Designing a minibinder against a bacterial-like globin family protein from Methyloversatilis

Target sequence: MTSGATRPPSMFQQIGGEAPLRRLVNAFYDIVETHPDGAPVHALHQHGFGVAHLREAQFEFLCGFLGGPRYYAERMGHANLRQMHAHVAISQEEIVSWLRCMVHAIEATDIPMDVAPKLMQHLTRAAEALKNRP

Starting binder: SLEDELEVVLDFVRYVMRKVKKKVKKGNPSPDERVALIDYVYEILVEFIFDMIEDIKKKKDLDEKELELMEKFARMILRMIREALREFLEEDR

Computed backbone of the complex, before any changes:
């Protein structure tokens, strides 16, 4: 009986928590670096320093974004996506590239099929919030 | 572009269809189980497509022709889904 648990589980809980999310993020970055669909995002990553830190930063951010532990906000003092990307030109091309790589990453990992559609919707909303060019 | 955004939706639908095909082949479900799975997957995909389209409408200032294009695209995708799912019912038993 779960009468006291009327709230739906978070997206973070539905995908299985930290371990599946970390696998998703790692697959995503591998795909960004190797798949043609990833070229626009890969180019953005290569203009920055600390490429190895991007995996951990995105994992930390997505944990909180999906309703899990707020690691990024606790470390950085905020979780404002637009503030984090204010210095980078992000157009629809980069957004589409990012989302296509996420589709590939979802396929390459163990995200449950009945959860993946809603996860994709959440990821799309996050990506579209970063657009700062036509 | 609108077309690029709709292509992402299509990519995801294609992924789901590949996943369902693998589950059917690996699990070898009974005919009744296949029908139930197909109905469930279809309902999930219909909800996904309309939610994504609604999100696009809220974020963009689309004119009437663009809205008509989106509706035609949604009908096309749903037809493609129905046809692909019917193939799973017709696979070798």
């Amino acid at each position: 009986m779960t009468s006291g648990a009327t709230r739906p589980p978070s997206m973070f809980q539905q995908i299985g928590g930290e371990a599946p999310l970390r696998r998703l993020v790692n697959a995503f970055y591998d795909i960004v670096e190797t798949h043609p669909d990833g070229a626009p995002v890969h180019a953005l990553h290569q203009h920055g320093f600390g490429v190895a830190h991007l995996r951990e930063a995105q994992f930390e951010f997505l944990c909180g974004f999906l309703g899990g532990p707020r690691y990024y906000a606790e470390r950085m003092g905020h979780a404002n996506l637009r503030q984090m990307h204010a210095h980078v030109a992000i157009s629809q091309e980069e957004i589409v590239s990012w989302l296509r790589c996420m589709v590939h990453a979802i396929e390459a990992t163990d995200i449950p099929m009945d959860v993946a559609p809603k996860l994709m919707q959440h990821l799309t909303r996050a990506a579209e919030a970063l657009k700062n060019r036509p | 572009s609108l077309e690029d955004e709709l292509e992402v939706v299509l990519d995801f639908v294609r992924y789901v269809m590949r996943k369902v095909k693998k589950k059917v082949k690996k699990g070898n479900p009974s005919p009744d189980e296949r029908v139930a799975l197909i109905d469930y997957v279809y309902e999930i995909l219909v909800e996904f497509i309309f939610d994504m389209i609604e999100d696009i409408k809220k974020k963009k200032d689309l004119d009437e022709k663009e809205l008509e294009l989106m509706e035609k695209f949604a009908r096309m995708i749903l037809r493609m889904i129905r046809e692909a799912l019917r193939e799973f019912l017709e696979e070798d038993r």

All structures and outcomes here are computed rather than measured, so read every effect on binding as a prediction.

1. Problem: If we introduce E5M/V16I/R79K, should we expect the starting binder to improve? Solution: Yes, improvement is expected, and this becomes the best design so far. On the binder's first helix, Met5 trades Glu5's hydrogen bond to target Gln92 for packing against target Leu99, while Ile16 newly reaches target Met113. Binder position 79 makes no lasting contact either way. Added hydrophobic contact probably helps, though no single substitution can be credited.

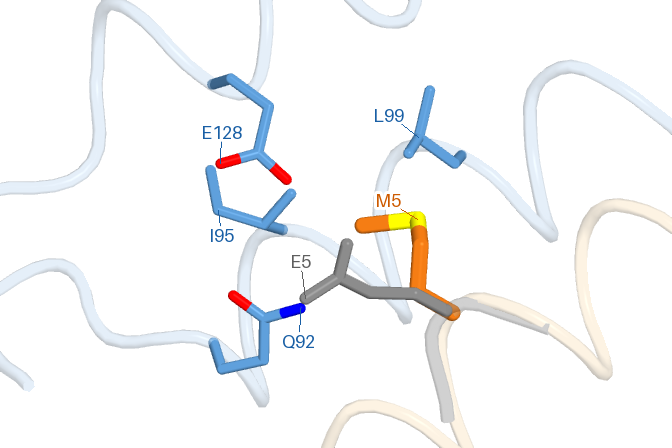
E5M near target Gln92 and Leu99, with the old side chain gray, the new one orange and target residues blue. Dashes in these pictures mark polar contacts in a single prediction; the text counts only contacts that most of the models share.

2. Problem: Is binding up, down or flat after K59F? Solution: Up, by prediction, and the substitution is carried forward. On the binder's second helix, Lys59 only grazes target Glu128, whereas Phe59 rests against both Thr124 and Glu128. The ring may cover the carbon atoms of these polar side chains better than a flexible lysine does.

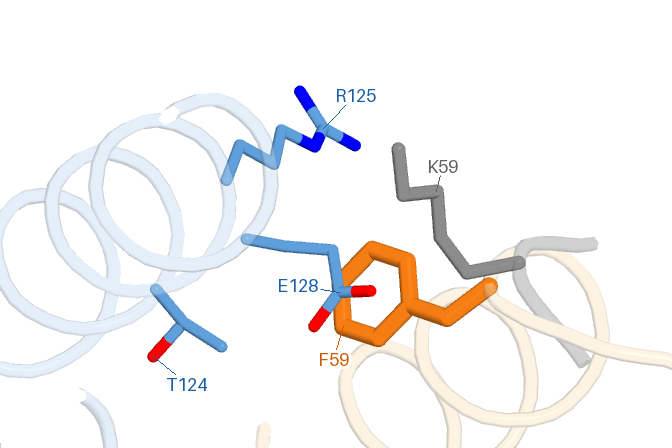
K59F beside target Thr124, Arg125 and Glu128.

3. Problem: Would F59L be a step backward for this binder? Solution: Yes, predicted binding worsens, so Phe59 stays. Leucine still meets target Glu128 but loses Thr124, suggesting that a smaller hydrophobic side chain cannot span the patch.

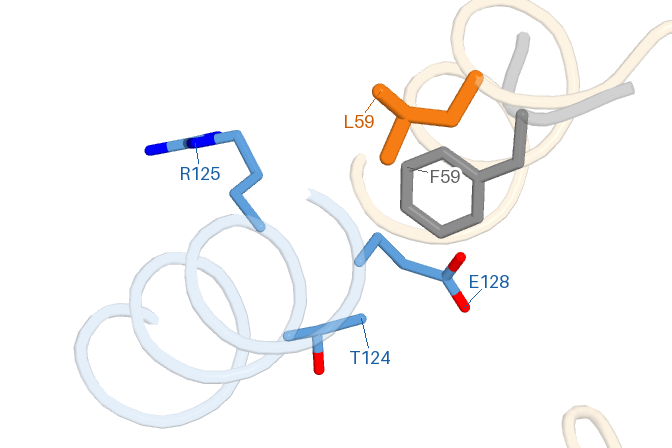
F59L beside target Thr124, Arg125 and Glu128.

4. Problem: Which tag suits the F59R mutant: better, worse or tie? Solution: Worse in the prediction, so Phe59 again stays. Arginine lies against target Arg125 and Glu128 but gives up Thr124. Repulsion from Arg125 may add to the cost of losing the ring.

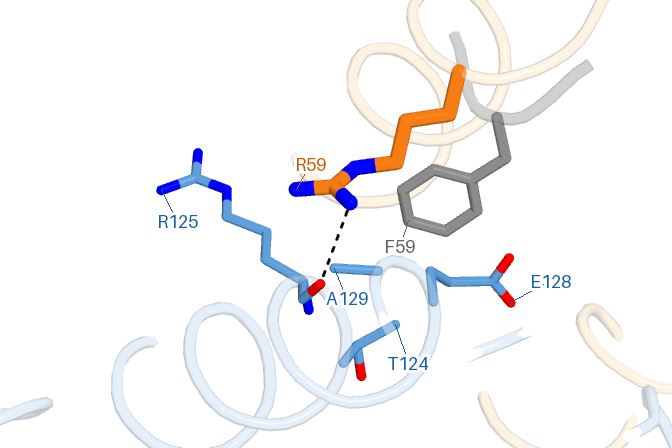
F59R with target Thr124, Arg125, Glu128 and Ala129.

5. Problem: Does the D4T mutant lose affinity for the target? Solution: No, predicted affinity is preserved, and the best design so far is unchanged. Either side chain sits against target Val96, so that contact seems not to need a charge.

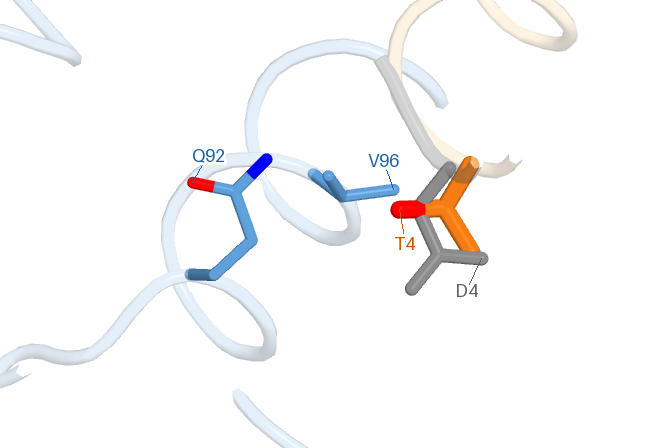
D4T near target Gln92 and Val96.

6. Problem: Should we expect F12Y/R18H/D55H to improve the binder? Solution: No, expect a large decline; the mutant is dropped. Beforehand, binder Phe12 nestles among target Val103, Ala116, Pro117 and Met120, while binder Arg18 and Asp55 form salt bridges with target Glu107 and Arg125, respectively. The mutant cannot be placed reliably on the target, so a buried hydroxyl and broken salt bridges are only possible explanations.

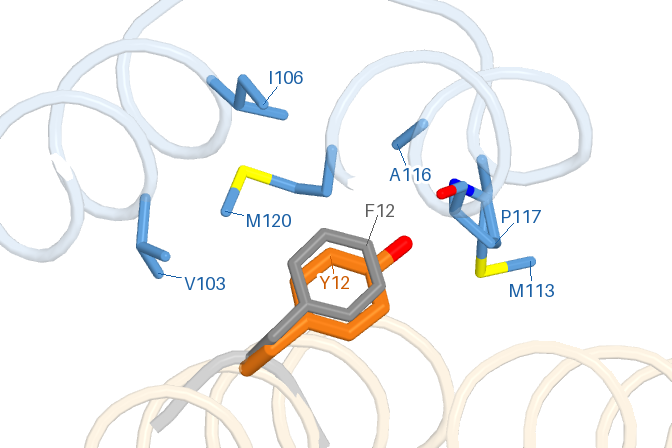
F12Y among target Val103, Ala116, Pro117 and Met120.

7. Problem: Up, down or flat: where does binding go after F12V? Solution: Up, by prediction, making this the best design so far. Binder Val12 keeps target Pro117 and Met120 but releases Val103 and Ala116, which binder Asp11 and Tyr15 take over. Tyr15 also gains a hydrogen bond to the backbone of target Ile111. Removing the bulky ring may let the helix settle more snugly.

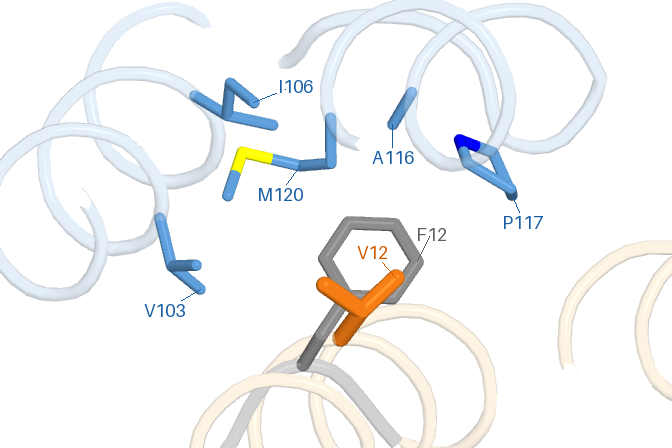
F12V among target Val103, Ala116, Pro117 and Met120.

8. Problem: Would F48Q be a step backward? Solution: Yes, modelled binding worsens, and Phe48 remains. Both side chains touch target Pro117, but a polar amide is probably a poorer partner for proline's ring than an aromatic face. Nearby, binder Met52 also loses contact with target Thr124.

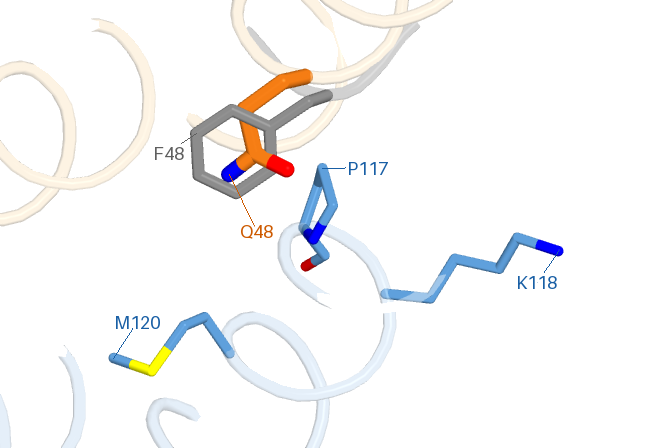
F48Q near target Pro117, Lys118 and Met120.

9. Problem: Is V12G/K19H/D51E better, worse or a tie? Solution: Far worse in the prediction, and it is discarded. Binder Gly12 loses valine's hold on target Pro117 and Met120. Binder His19 keeps target Met113 but loses Pro112 and the salt bridge to Asp110, while binder Glu51 still meets target Gln121. Glycine could leave a gap and loosen the helix, although its effect is not isolated.

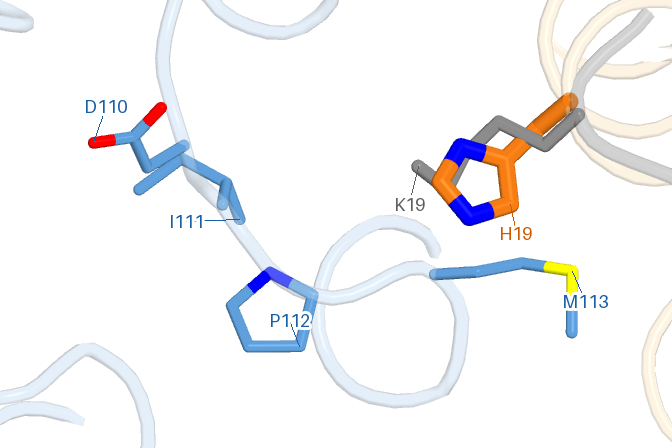
K19H beside target Asp110, Pro112 and Met113.

10. Problem: Does E7D cost the binder affinity? Solution: No, computed affinity holds level, and Glu7 is retained. Both acids merely brush target Arg100, so shortening the side chain appears to disturb little.

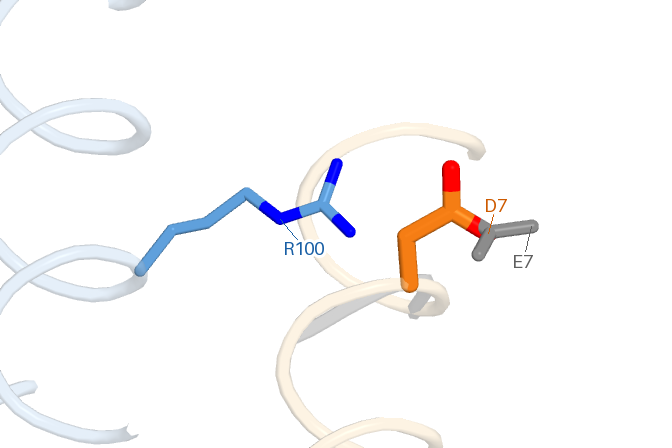
E7D near target Arg100.

11. Problem: If we introduce D11N/Y15M/F48L, should we expect improvement? Solution: No, expect a decline; none is kept. Binder Asn11 lacks aspartate's salt bridge to target Arg100. Binder Met15 preserves tyrosine's packing and adds target Val103, but loses the hydrogen bond to the Ile111 backbone. Binder Leu48 still touches target Pro117. The lost polar links may matter, but the three effects cannot be separated.

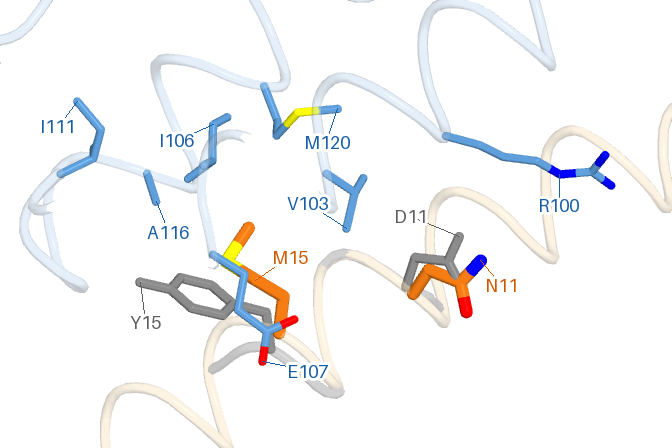
Y15M and D11N with target Arg100, Val103, Ile106 and Ile111.

12. Problem: Is binding up, down or flat after D51N? Solution: Flat, by prediction, so Asp51 stays. Asparagine keeps the contact with target Gln121 and adds a hydrogen bond to it. Such a bond may gain little because it replaces bonds to water.

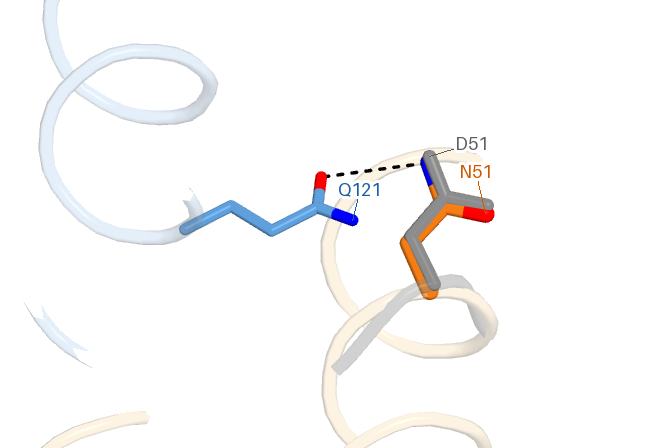
D51N beside target Gln121.

13. Problem: Would D4S/V41Y/F59L set this binder back? Solution: No, the prediction is more like standing still, and the mutant is not adopted. Binder Ser4 stays against target Val96, and binder Leu59 keeps target Glu128 but loses Thr124 and Arg125. Binder Tyr41 lies against target Met113 and Asp114, where valine only skims Met113. Since F59L alone fares worse in an earlier design, the tyrosine may be compensating.

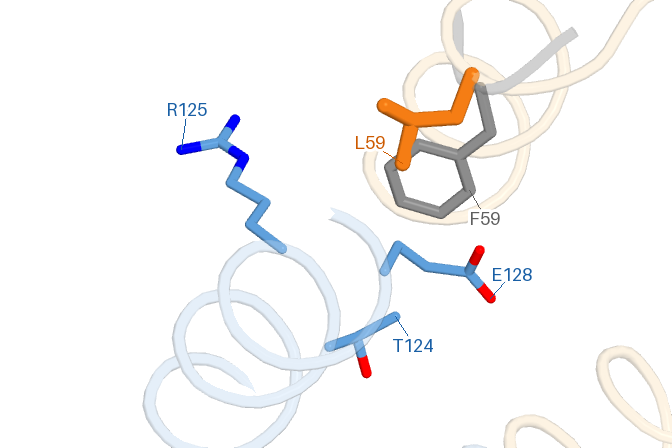
F59L with target Thr124, Arg125 and Glu128.

14. Problem: Which tag fits V12A: better, worse or tie? Solution: Worse in the prediction, so Val12 remains. Alanine loses target Pro117 and scarcely reaches Val103 and Met120. With phenylalanine also trailing valine, this site seems to favor an intermediate size.

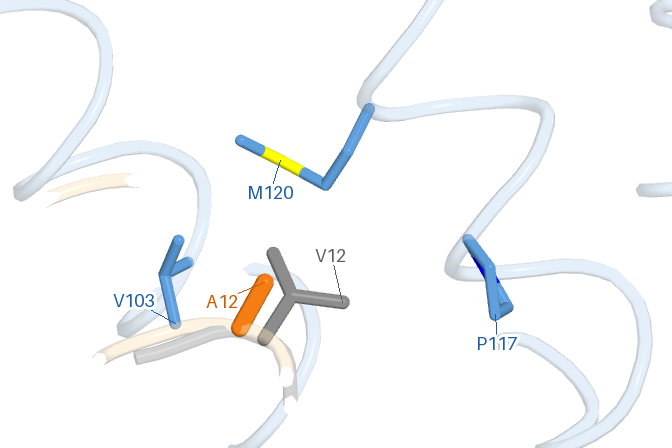
V12A among target Val103, Pro117 and Met120.

15. Problem: Does the K23R mutant lose affinity? Solution: No, expected affinity is preserved, and Lys23 stays. Both side chains are positive and make only glancing contact with target Met113, which probably explains the tie.

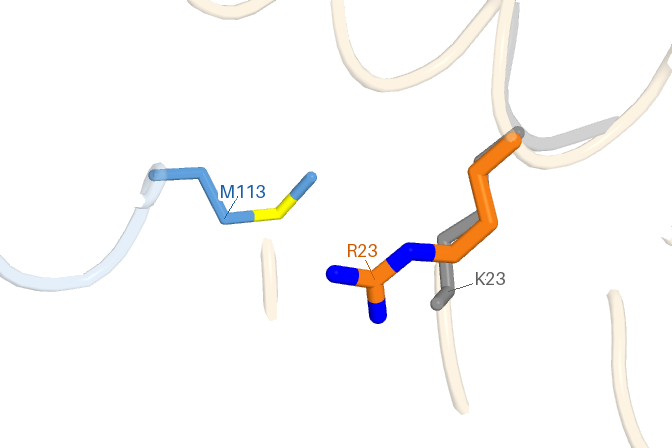
K23R near target Met113.

16. Problem: Should we expect a better binder from E7K/Y40F/F48L? Solution: No, expect a steep decline; the mutant is set aside. Binder Phe40 still touches target Asp114 but lacks the hydroxyl that bonds to it. Binder Lys7 brings positive charge to the fringe of target Arg100, and binder Leu48 remains on target Pro117. Binder Met52 and Phe59 lose target Gln121 and Thr124, respectively, hinting that the second helix shifts. No one substitution can be blamed.

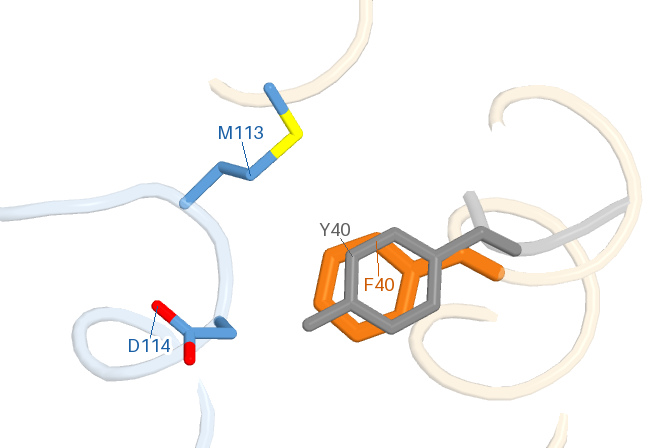
Y40F beside target Met113 and Asp114.

17. Problem: Up, down or flat: how does binding respond to D11G/R18P/K19E? Solution: Down, by prediction, so the best design so far stands. The three binder positions lose their salt bridges to target Arg100, Glu107 and Asp110, respectively. Glycine and proline also tend to destabilize helices, so both shape and charge could contribute.

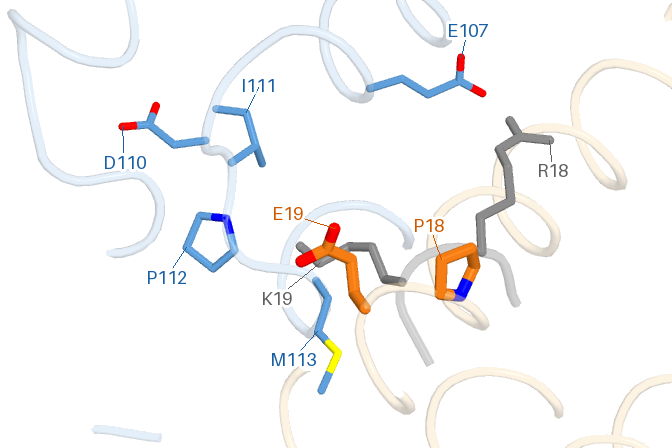
K19E and R18P near target Glu107, Asp110 and Met113.

18. Problem: Would K19E alone be a step backward? Solution: No, predicted binding stands about still, and Lys19 is retained. Glutamate loses target Pro112 and the salt bridge to Asp110, and approaches the like-charged Glu107, yet stays against Met113. That bridge appears dispensable, which points to D11G, R18P or the combination as the source of the previous decline.

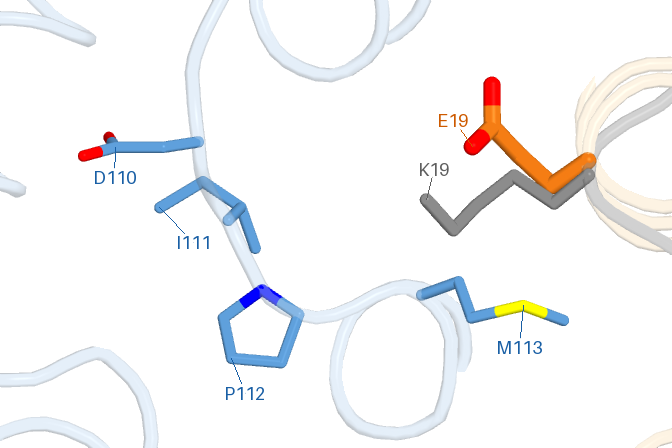
K19E beside target Asp110, Pro112 and Met113.

The best design overall is mutant 7, which carries E5M/F12V/V16I/K59F/R79K. It is predicted to bind far better than the start, and its interface is modelled with confidence.

Final binder: SLEDMLEVVLDVVRYIMRKVKKKVKKGNPSPDERVALIDYVYEILVEFIFDMIEDIKKFKDLDEKELELMEKFARMILKMIREALREFLEEDR

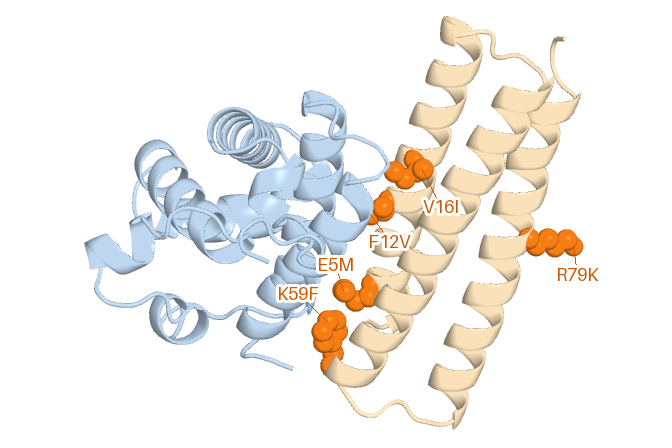
The final complex, with the target pale blue, the binder pale orange and side chains that differ from the start as orange spheres.

On the binder's first helix, the predictions favor well-fitted hydrophobic side chains: Met5 and Val8 against target Leu99, Ile16 and Val20 against target Met113, and a medium-sized Val12 against target Pro117 and Met120. Binder Tyr15 combines packing with a hydrogen bond to the target backbone, while binder Asp11 and Arg18 pair with target Arg100 and Glu107, though support for these three comes only from combined substitutions.

On the second helix, they favor aromatic rings at binder position 48, facing target Pro117, and position 59, spanning target Thr124, Arg125 and Glu128. Less certainly, they favor keeping binder Tyr40's hydroxyl for target Asp114 and binder Asp55's charge for target Arg125.

Binder positions 4, 7, 19, 23 and 51 tolerate the single substitutions tried. The predictions argue against a bulky or tiny residue at binder position 12, a polar amide at 48, a positive charge at 59 and, more tentatively, glycine or proline within the first helix.